The target is a putative quinol monooxygenase from Mangrovibacterium, or possibly one domain of it. The site lies mainly on a helical stretch near the end of the chain, along with nearby loops and part of a strand.

Target sequence: MINVIATFAVLKEQTDCFLELAEELVNETVKEAGCIEYELIRDQDSRSVFIMVEKWESKEHLDSHSNSDHFRRIIPQISKLVEQEITVRVCNKVF

The binder is an antibody Fv with a heavy and a light chain, each numbered sequentially rather than by an antibody numbering scheme.

Starting design: VH: QVQLVESGGGVVQPGRSLRLSCAASGFTLSKYLMHWVRQTTGKGLEWVAIIIDNDIFTYYADSVKGRLTISRDNSKNTLYLQMNSLRVEDTALYYCARDFLDDDYTGMAFDIWGQGTMVTVSS VL: DIQMTQSPSTLSASVGDRVTITCRASQSINTGVAWYQQKPGKAPNLLIYKASTLQSGVPSRFSGSGSGTEFTLTISSLQPDDFATYYCQQETINLTFGQGTRVEIK

Folding the sequences together gives this model.
Amino acid sequence: MINVIATFAVLKEQTDCFLELAEELVNETVKEAGCIEYELIRDQDSRSVFIMVEKWESKEHLDSHSNSDHFRRIIPQISKLVEQEITVRVCNKVF
Amino acid sequence: QVQLVESGGGVVQPGRSLRLSCAASGFTLSKYLMHWVRQTTGKGLEWVAIIIDNDIFTYYADSVKGRLTISRDNSKNTLYLQMNSLRVEDTALYYCARDFLDDDYTGMAFDIWGQGTMVTVSS
Amino acid sequence: DIQMTQSPSTLSASVGDRVTITCRASQSINTGVAWYQQKPGKAPNLLIYKASTLQSGVPSRFSGSGSGTEFTLTISSLQPDDFATYYCQQETINLTFGQGTRVEIK
Repeated sequence: MINVIATFAVLKEQTDCFLELAEELVNETVKEAGCIEYELIRDQDSRSVFIMVEKWESKEHLDSHSNSDHFRRIIPQISKLVEQEITVRVCNKVF
Repeated sequence: QVQLVESGGGVVQPGRSLRLSCAASGFTLSKYLMHWVRQTTGKGLEWVAIIIDNDIFTYYADSVKGRLTISRDNSKNTLYLQMNSLRVEDTALYYCARDFLDDDYTGMAFDIWGQGTMVTVSS
Repeated sequence: DIQMTQSPSTLSASVGDRVTITCRASQSINTGVAWYQQKPGKAPNLLIYKASTLQSGVPSRFSGSGSGTEFTLTISSLQPDDFATYYCQQETINLTFGQGTRVEIK
């Protein structure tokens, strides 16, 4: 089981565009084999900061996601809407 | 002055490897999505690979997946294409290209291109 | 994968003519089309993005239109400098290029 945290510091004027793309990404990703959890959450204080909270059955399923048609199409577009690099942490569950 | 200069092309036999370099000047490479695009007389322009500005996400055309690897060294402001297991159909003029940035534009178009470096794969 | 089909493959025209090149996408791509000009021995040059937005520094005789699956590049009054090959490119899915249209000056 693989846990992933991806953080998006979105340009303030681009949050609506980001949310449209992110919603499409979530809707397609939850259909994928091995996707246990794929939810976008928003920082309460820094309203332009968003976090994708993900859970995958295996590394192989995560790799398939990263190479999916919807991910390949959407993530480059999202990368143009952030003020700093997208950060990704791939984690193992401890407890 | 914004410029991209490719190098490292040459003539090689099938199954061999080459590494292409693309030196950027006049802009910071790490702030842009960067691509390789190739051109042949028979097939025209073909997108090859993309690297996103965090270097975590790289993607490839199906024709080169598993054989070519895009990377960059931000300290040298240089983009690379590692080409392994080369085939005759990889023969092309290889361009590096800068993804265009504009307000409210999320599409991928290429505003700066190098002059290209020629790769010839023949027995 | 989305296929981009250009027409015509070759076009002969005189200086001053209005020239129209079309590009058809195999499925809807909204306005996600870029157009490039390429002269012999040179890299492609971005003319238009988002189907109709003119890149900075491109002469106003160039224009683009269309949405969905049908797109056009128009040169309102052809000049000697416009002898080149033109490519359309879809901007969001697999970044596929059209086969090109070669414009020859009579």

All structures and binding effects here are model predictions, and experiments might show otherwise. Each round makes one or more swaps in the parent sequence, meaning the best design up to that point.

## Round 1: heavy 52

What does heavy I52G do, given that this CDR-H2 isoleucine rests against the target's I75 and P76?

The variant is expected to be a much weaker binder, so the parent sequence stays. Glycine makes no lasting contact, heavy F57 loses the target's F71, and heavy Y59 loses its hydrogen bond to the target's S66 backbone. Removing the side chain probably leaves a nonpolar patch uncovered and loosens the surrounding loop.

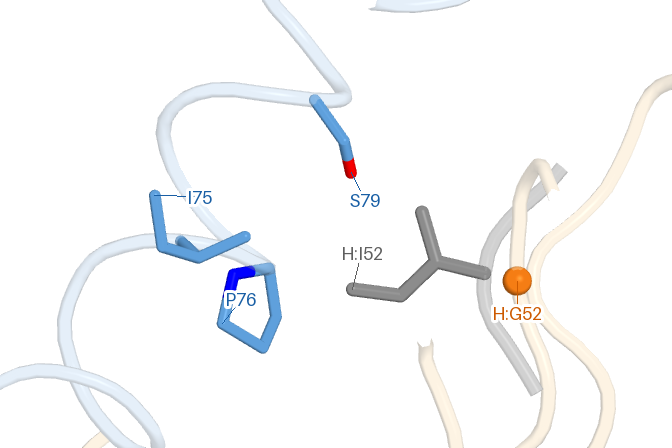
Heavy I52G is shown beside target I75, P76 and S79, with the old side chain in gray, the new one in orange and target residues in blue. These views use one predicted model apiece and draw its polar contacts as dashes; the text goes by what most predictions agree on, which may be fewer bonds.

## Round 2: heavy 57

Heavy F57, also in CDR-H2, lays its ring on the target's F71 and I75. How does F57L compare?

This swap is computed to be unfavorable and is dropped. Leucine keeps F71 but not I75. Heavy L33 gains contact with target K80, but heavy N54 leaves target E85, and heavy D53 comes close to that like-charged residue. Leucine likely covers this hydrophobic surface less fully than a ring does.

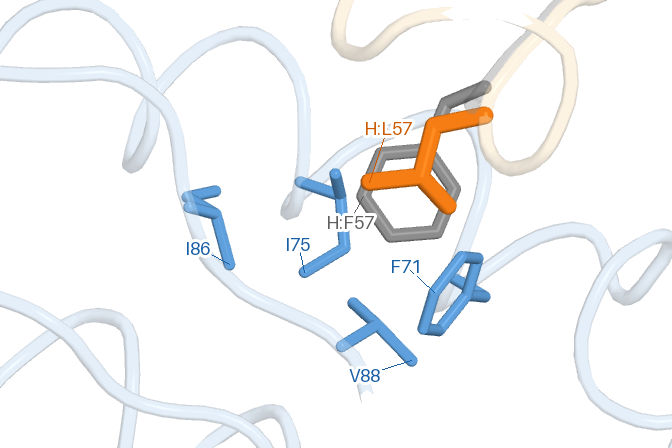
Heavy F57L is shown with target F71, I75, I86 and V88.

## Round 3: heavy 33 and 59

What follows from heavy L33F together with heavy Y59R? L33, in CDR-H1, touches target P76. Y59, in CDR-H2, hydrogen-bonds to the target's S66 backbone and lies against F71, R72 and I75.

The pair is predicted to be very damaging and is set aside. No reliable pose emerges, so there are no new contacts to read. An arginine may be repelled by target R72, though crowding by the new phenylalanine is also possible.

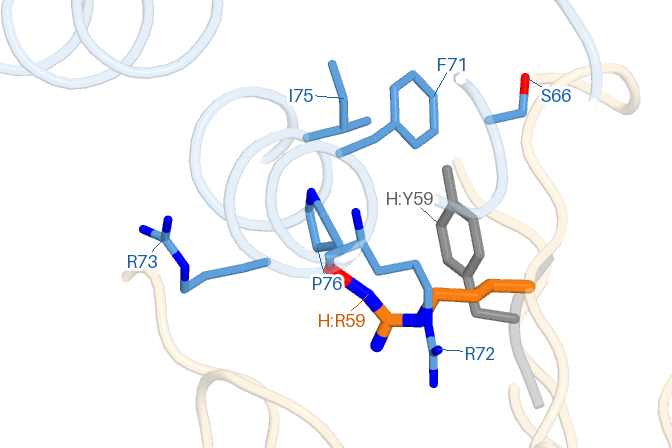
Heavy Y59R is shown with target S66, F71, R72, R73, I75 and P76.

## Round 4: heavy 59 and 99

What if heavy Y59R, replacing that same tyrosine beside target F71, R72 and I75, comes with heavy D99E? D99, in CDR-H3, forms a salt bridge with target K80.

A much weaker binder is expected, and the parent sequence stands. Again the complex cannot be placed with confidence. Y59R is the common suspect in these two rounds, but it is never tested alone, and the longer glutamate could also upset the salt bridge.

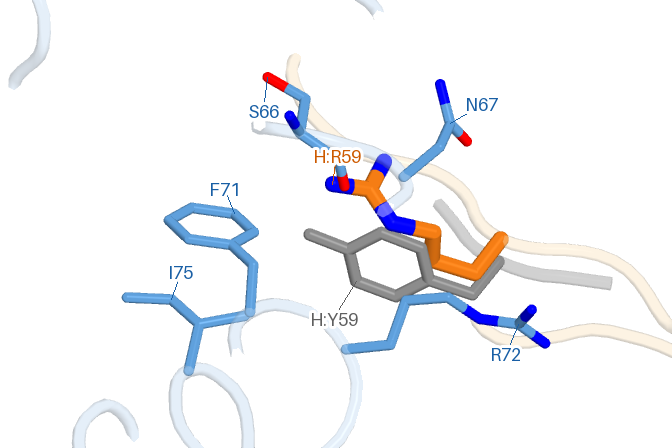
Heavy Y59R, laid onto the earlier design's pose, is shown with target S66, N67, F71, R72 and I75.

## Round 5: light 93

Light I93, in CDR-L3, leans on target R73. What changes with its isomer, in I93L?

The swap is predicted to be advantageous and enters the parent sequence. Leucine sits against target R72 and P76 instead, and heavy L33 picks up target K80. Branching farther from the backbone probably helps the side chain reach the proline ring and the nonpolar stem of R72.

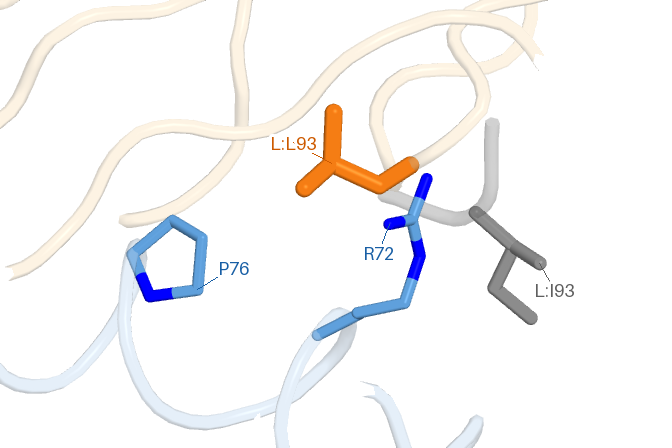
Light I93L is shown with target R72 and P76, with the old binder laid onto the new pose.

## Round 6: heavy 52

In the current parent sequence, heavy I52 touches only target P76. What is the effect of I52F?

This variant is expected to be a stronger binder and is carried forward. The ring spans target I75, P76 and S79, and heavy N54 gains a hydrogen bond to the target's I86 backbone, although heavy L33 loses P76 and K80. Together with the glycine result, this suggests that the spot rewards broad nonpolar coverage.

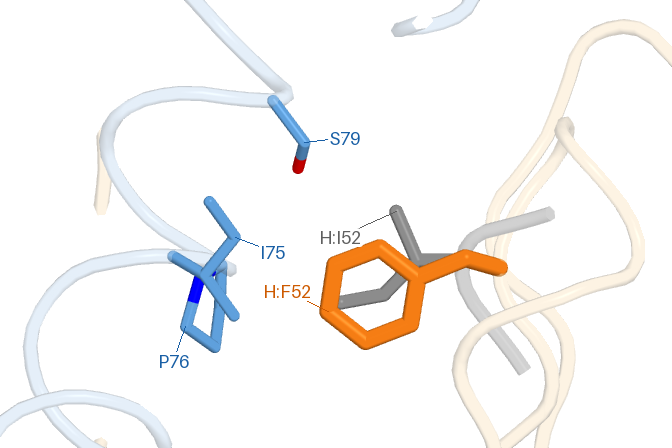
Heavy I52F is shown with target I75, P76 and S79.

## Round 7: heavy 59 and 110

How do heavy Y59F and F110L fare together? Y59 now contacts target R72 and hydrogen-bonds to the S66 backbone, while F110, in CDR-H3, has no lasting contact with the target.

The combination is computed to be favorable, and both swaps are kept. F59 gives up the hydrogen bond but lies against target F71, R72 and I75, and L110 stays clear of the target. Heavy T106 loses its hydrogen bond to target Q77, and light L93 loses target R72. Closer ring packing or an indirect effect on CDR-H3 could be responsible, and this round cannot separate them.

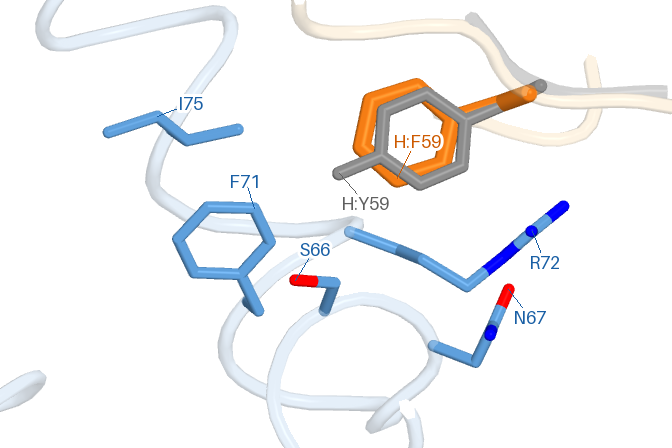
Heavy Y59F is shown with target S66, N67, F71, R72 and I75.

## Round 8: heavy 53 and 108

Heavy D53, in CDR-H2, sits against target E85, and heavy M108, in CDR-H3, against target P76. What comes of D53S with M108N?

The pair is predicted to be highly damaging and is discarded. S53 only grazes E85, and N108 only grazes P76 and K80. Light L93 regains target R72, but heavy K65 nears that like charge, and heavy F57 loses target V88. A short polar amide is probably a poor partner for proline, though the serine may share the blame.

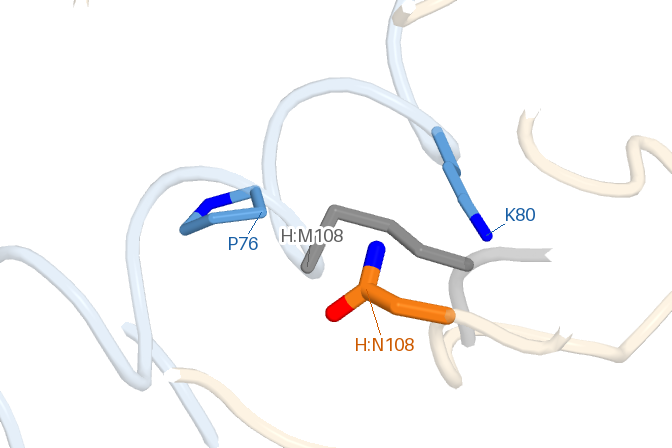
Heavy M108N is shown with target P76 and K80.

## Round 9: heavy 54 and 57

What happens with heavy N54I and F57W, both in CDR-H2? N54 touches target E85 and hydrogen-bonds to the I86 backbone, while F57 now covers target F71, I75, I86 and V88.

The result is computed to be strongly unfavorable, leaving the parent sequence unchanged. Tryptophan keeps the same partners, but I54 trades the asparagine's contacts for target V88. Heavy F59 loses target I75, and heavy F100 loses its backbone hydrogen bond to target K80. The missing amide, the bulkier ring or both may shift the fit.

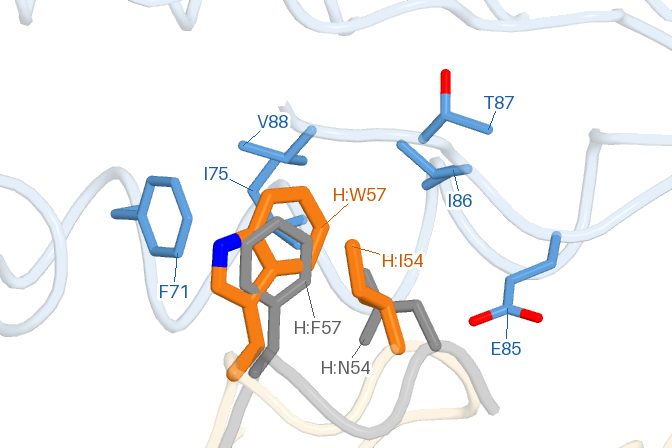
Heavy F57W and N54I are shown with target F71, I75, E85, I86, T87 and V88.

## Round 10: heavy 104 and 106

In CDR-H3, heavy D104 hydrogen-bonds to target Q14, and heavy T106 nestles against target Q77 and L81. How does the design respond to D104Y with T106Q?

It is expected to be a far weaker binder, and neither swap is kept. No dependable pose is found. Both replacements are larger and may crowd this part of the loop, but the cause remains open.

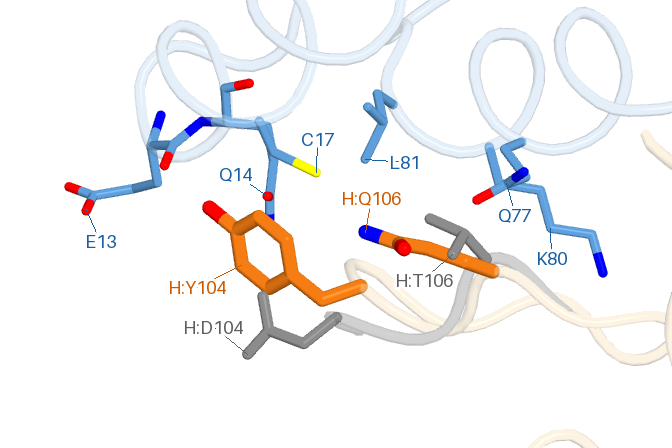
Heavy T106Q and D104Y, laid onto the earlier design's pose, are shown with target Q14, Q77, K80 and L81.

## Round 11: heavy 33 and 108

Heavy L33 now only brushes target S79 and K80, while heavy M108 rests on target P76. What do L33H and M108L bring?

Together they are predicted to be advantageous, and both join the parent sequence. H33 hydrogen-bonds to S79, and L108 stays on P76. Heavy L101 and T106 gain contact with target K80, and light L93 returns to target R72. Histidine plausibly supplies a polar partner for the serine while leucine preserves the nonpolar contact, but neither swap can be credited alone.

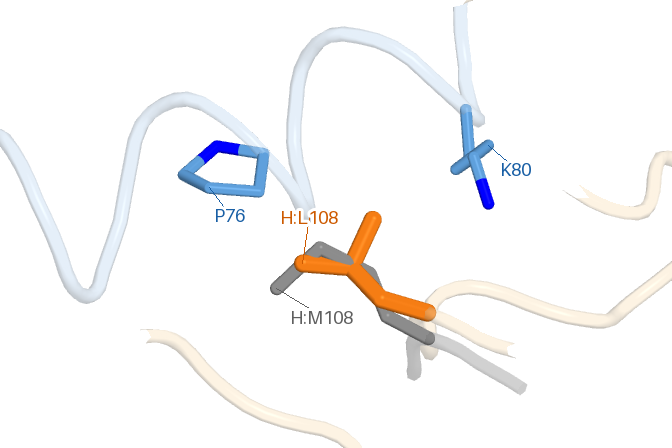
Heavy M108L is shown with target P76 and K80.

## Round 12: heavy 53 and 100

What is the outcome of heavy D53A with F100L? D53 lies against target E85, and F100, in CDR-H3, hydrogen-bonds to target K80 through its backbone.

This pair is computed to be very unfavorable and goes no further. L100 keeps the backbone bond, but A53 makes no lasting contact. Heavy I56 loses target V88, and heavy F57 loses target I86 and V88. As in round 8, replacing D53 coincides with losses at V88, so the aspartate may help shape CDR-H2 despite its acidic neighbor on the target. F100L could also disturb the antibody's own packing.

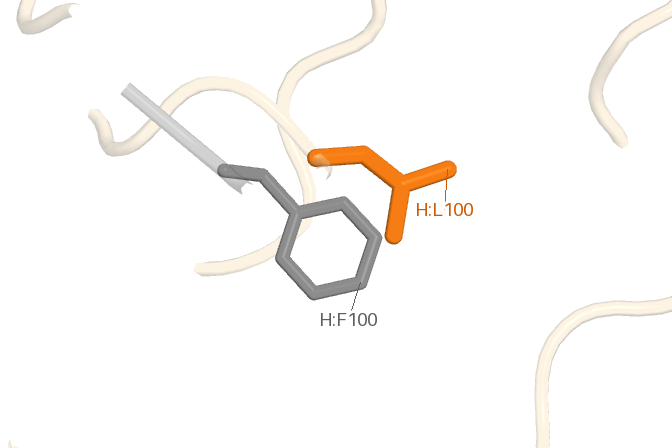
Heavy F100L is shown, with no target residue near enough to be drawn.

## Round 13: heavy 59

Heavy F59 lies against target F71, R72 and I75. What does restoring the hydroxyl with F59Y do?

The swap is predicted to be tolerated, with essentially no change, and the parent sequence keeps F59. Tyrosine regains the hydrogen bond to the target's S66 backbone and holds F71 and R72, but loses I75. These effects seem to cancel. That hints that F110L contributes to the gain in round 7, although the surrounding sequence now differs.

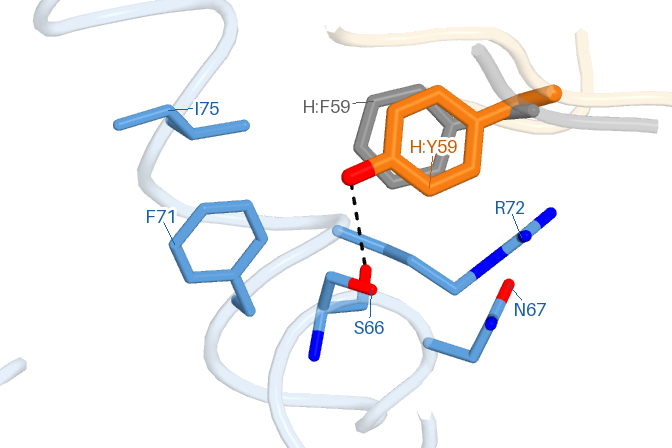
Heavy F59Y is shown with target S66, N67, F71, R72 and I75.

## Round 14: heavy 105

Heavy Y105, in CDR-H3, makes only glancing contact with target K80. How does Y105P fare?

It is predicted to be severely damaging and is not adopted. The variant has no trustworthy pose, and so slight a contact does not explain the result. Proline restricts the backbone and lacks an amide hydrogen, so it may distort the loop that presents heavy D104 and T106.

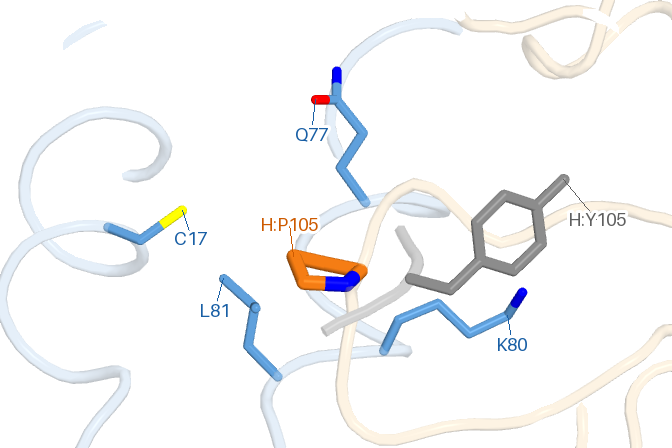
Heavy Y105P, laid onto the earlier design's pose, is shown with target C17, Q77, K80 and L81.

## Round 15: heavy 52 and 59

What if heavy F52I and F59Y restore both starting residues? F52 covers target I75, P76 and S79, and F59 covers target F71, R72 and I75.

The variant is expected to be a much weaker binder, so the parent sequence remains. I52 reaches only P76, while Y59 touches R72 and bonds to the S66 backbone. Heavy H33 shifts its hydrogen bond from target S79 to the P76 backbone, and heavy F57 loses target I86 and V88. New contacts from heavy T106 to target Q77 and light T92 to target R73 apparently fail to compensate. Since F59Y alone changes little, losing the ring at heavy 52 is the likely cause.

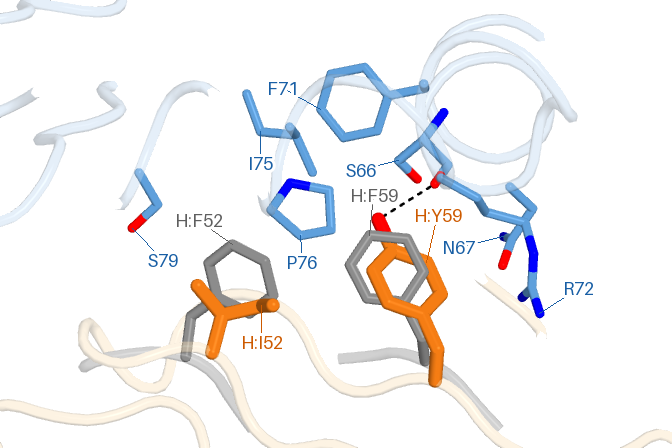
Heavy F59Y and F52I are shown with target S66, F71, R72, I75, P76 and S79.

## The final design

The best design is the one from round 11, carrying heavy L33H, I52F, Y59F, M108L and F110L, plus light I93L. It has a confidently modelled interface and is expected to be a much stronger binder than the start.

Final sequence: VH: QVQLVESGGGVVQPGRSLRLSCAASGFTLSKYHMHWVRQTTGKGLEWVAIIFDNDIFTFYADSVKGRLTISRDNSKNTLYLQMNSLRVEDTALYYCARDFLDDDYTGLALDIWGQGTMVTVSS VL: DIQMTQSPSTLSASVGDRVTITCRASQSINTGVAWYQQKPGKAPNLLIYKASTLQSGVPSRFSGSGSGTEFTLTISSLQPDDFATYYCQQETLNLTFGQGTRVEIK

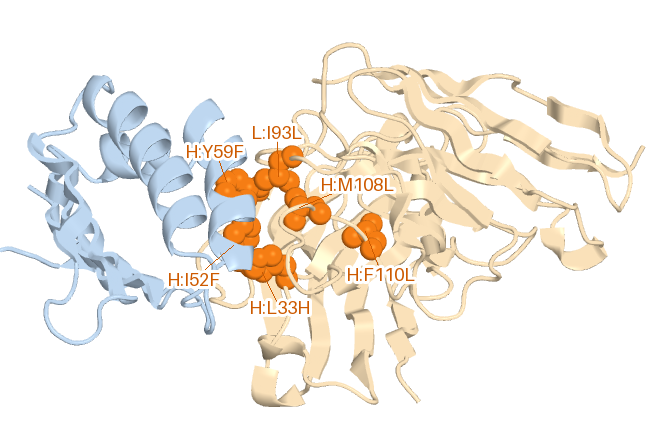
The whole final complex is shown with the target in pale blue, the binder in pale orange and the side chains that differ from the start as orange spheres.

## What this target wants

The predictions favor aromatic coverage of the target's F71, I75 and P76: phenylalanine at heavy 52 and 57, and either phenylalanine or tyrosine at heavy 59. Leucine at light 93 suits target R72 and P76. Leucine at heavy 108, also on P76, is favored jointly with histidine at heavy 33, which bonds to target S79.

Around that core, the best model retains polar anchors. Heavy D99 and the backbones of heavy F100 and G107 hold target K80, heavy N54 bonds to the target's I86 backbone, and heavy D104 bonds to target Q14.

The predictions argue most directly against smaller side chains at heavy 52 or 57 and proline at heavy 105. Less certainly, because these swaps come only in pairs, they disfavor arginine at heavy 59, asparagine at heavy 108, replacing heavy D53 or N54, and enlarging heavy D104 and T106 together.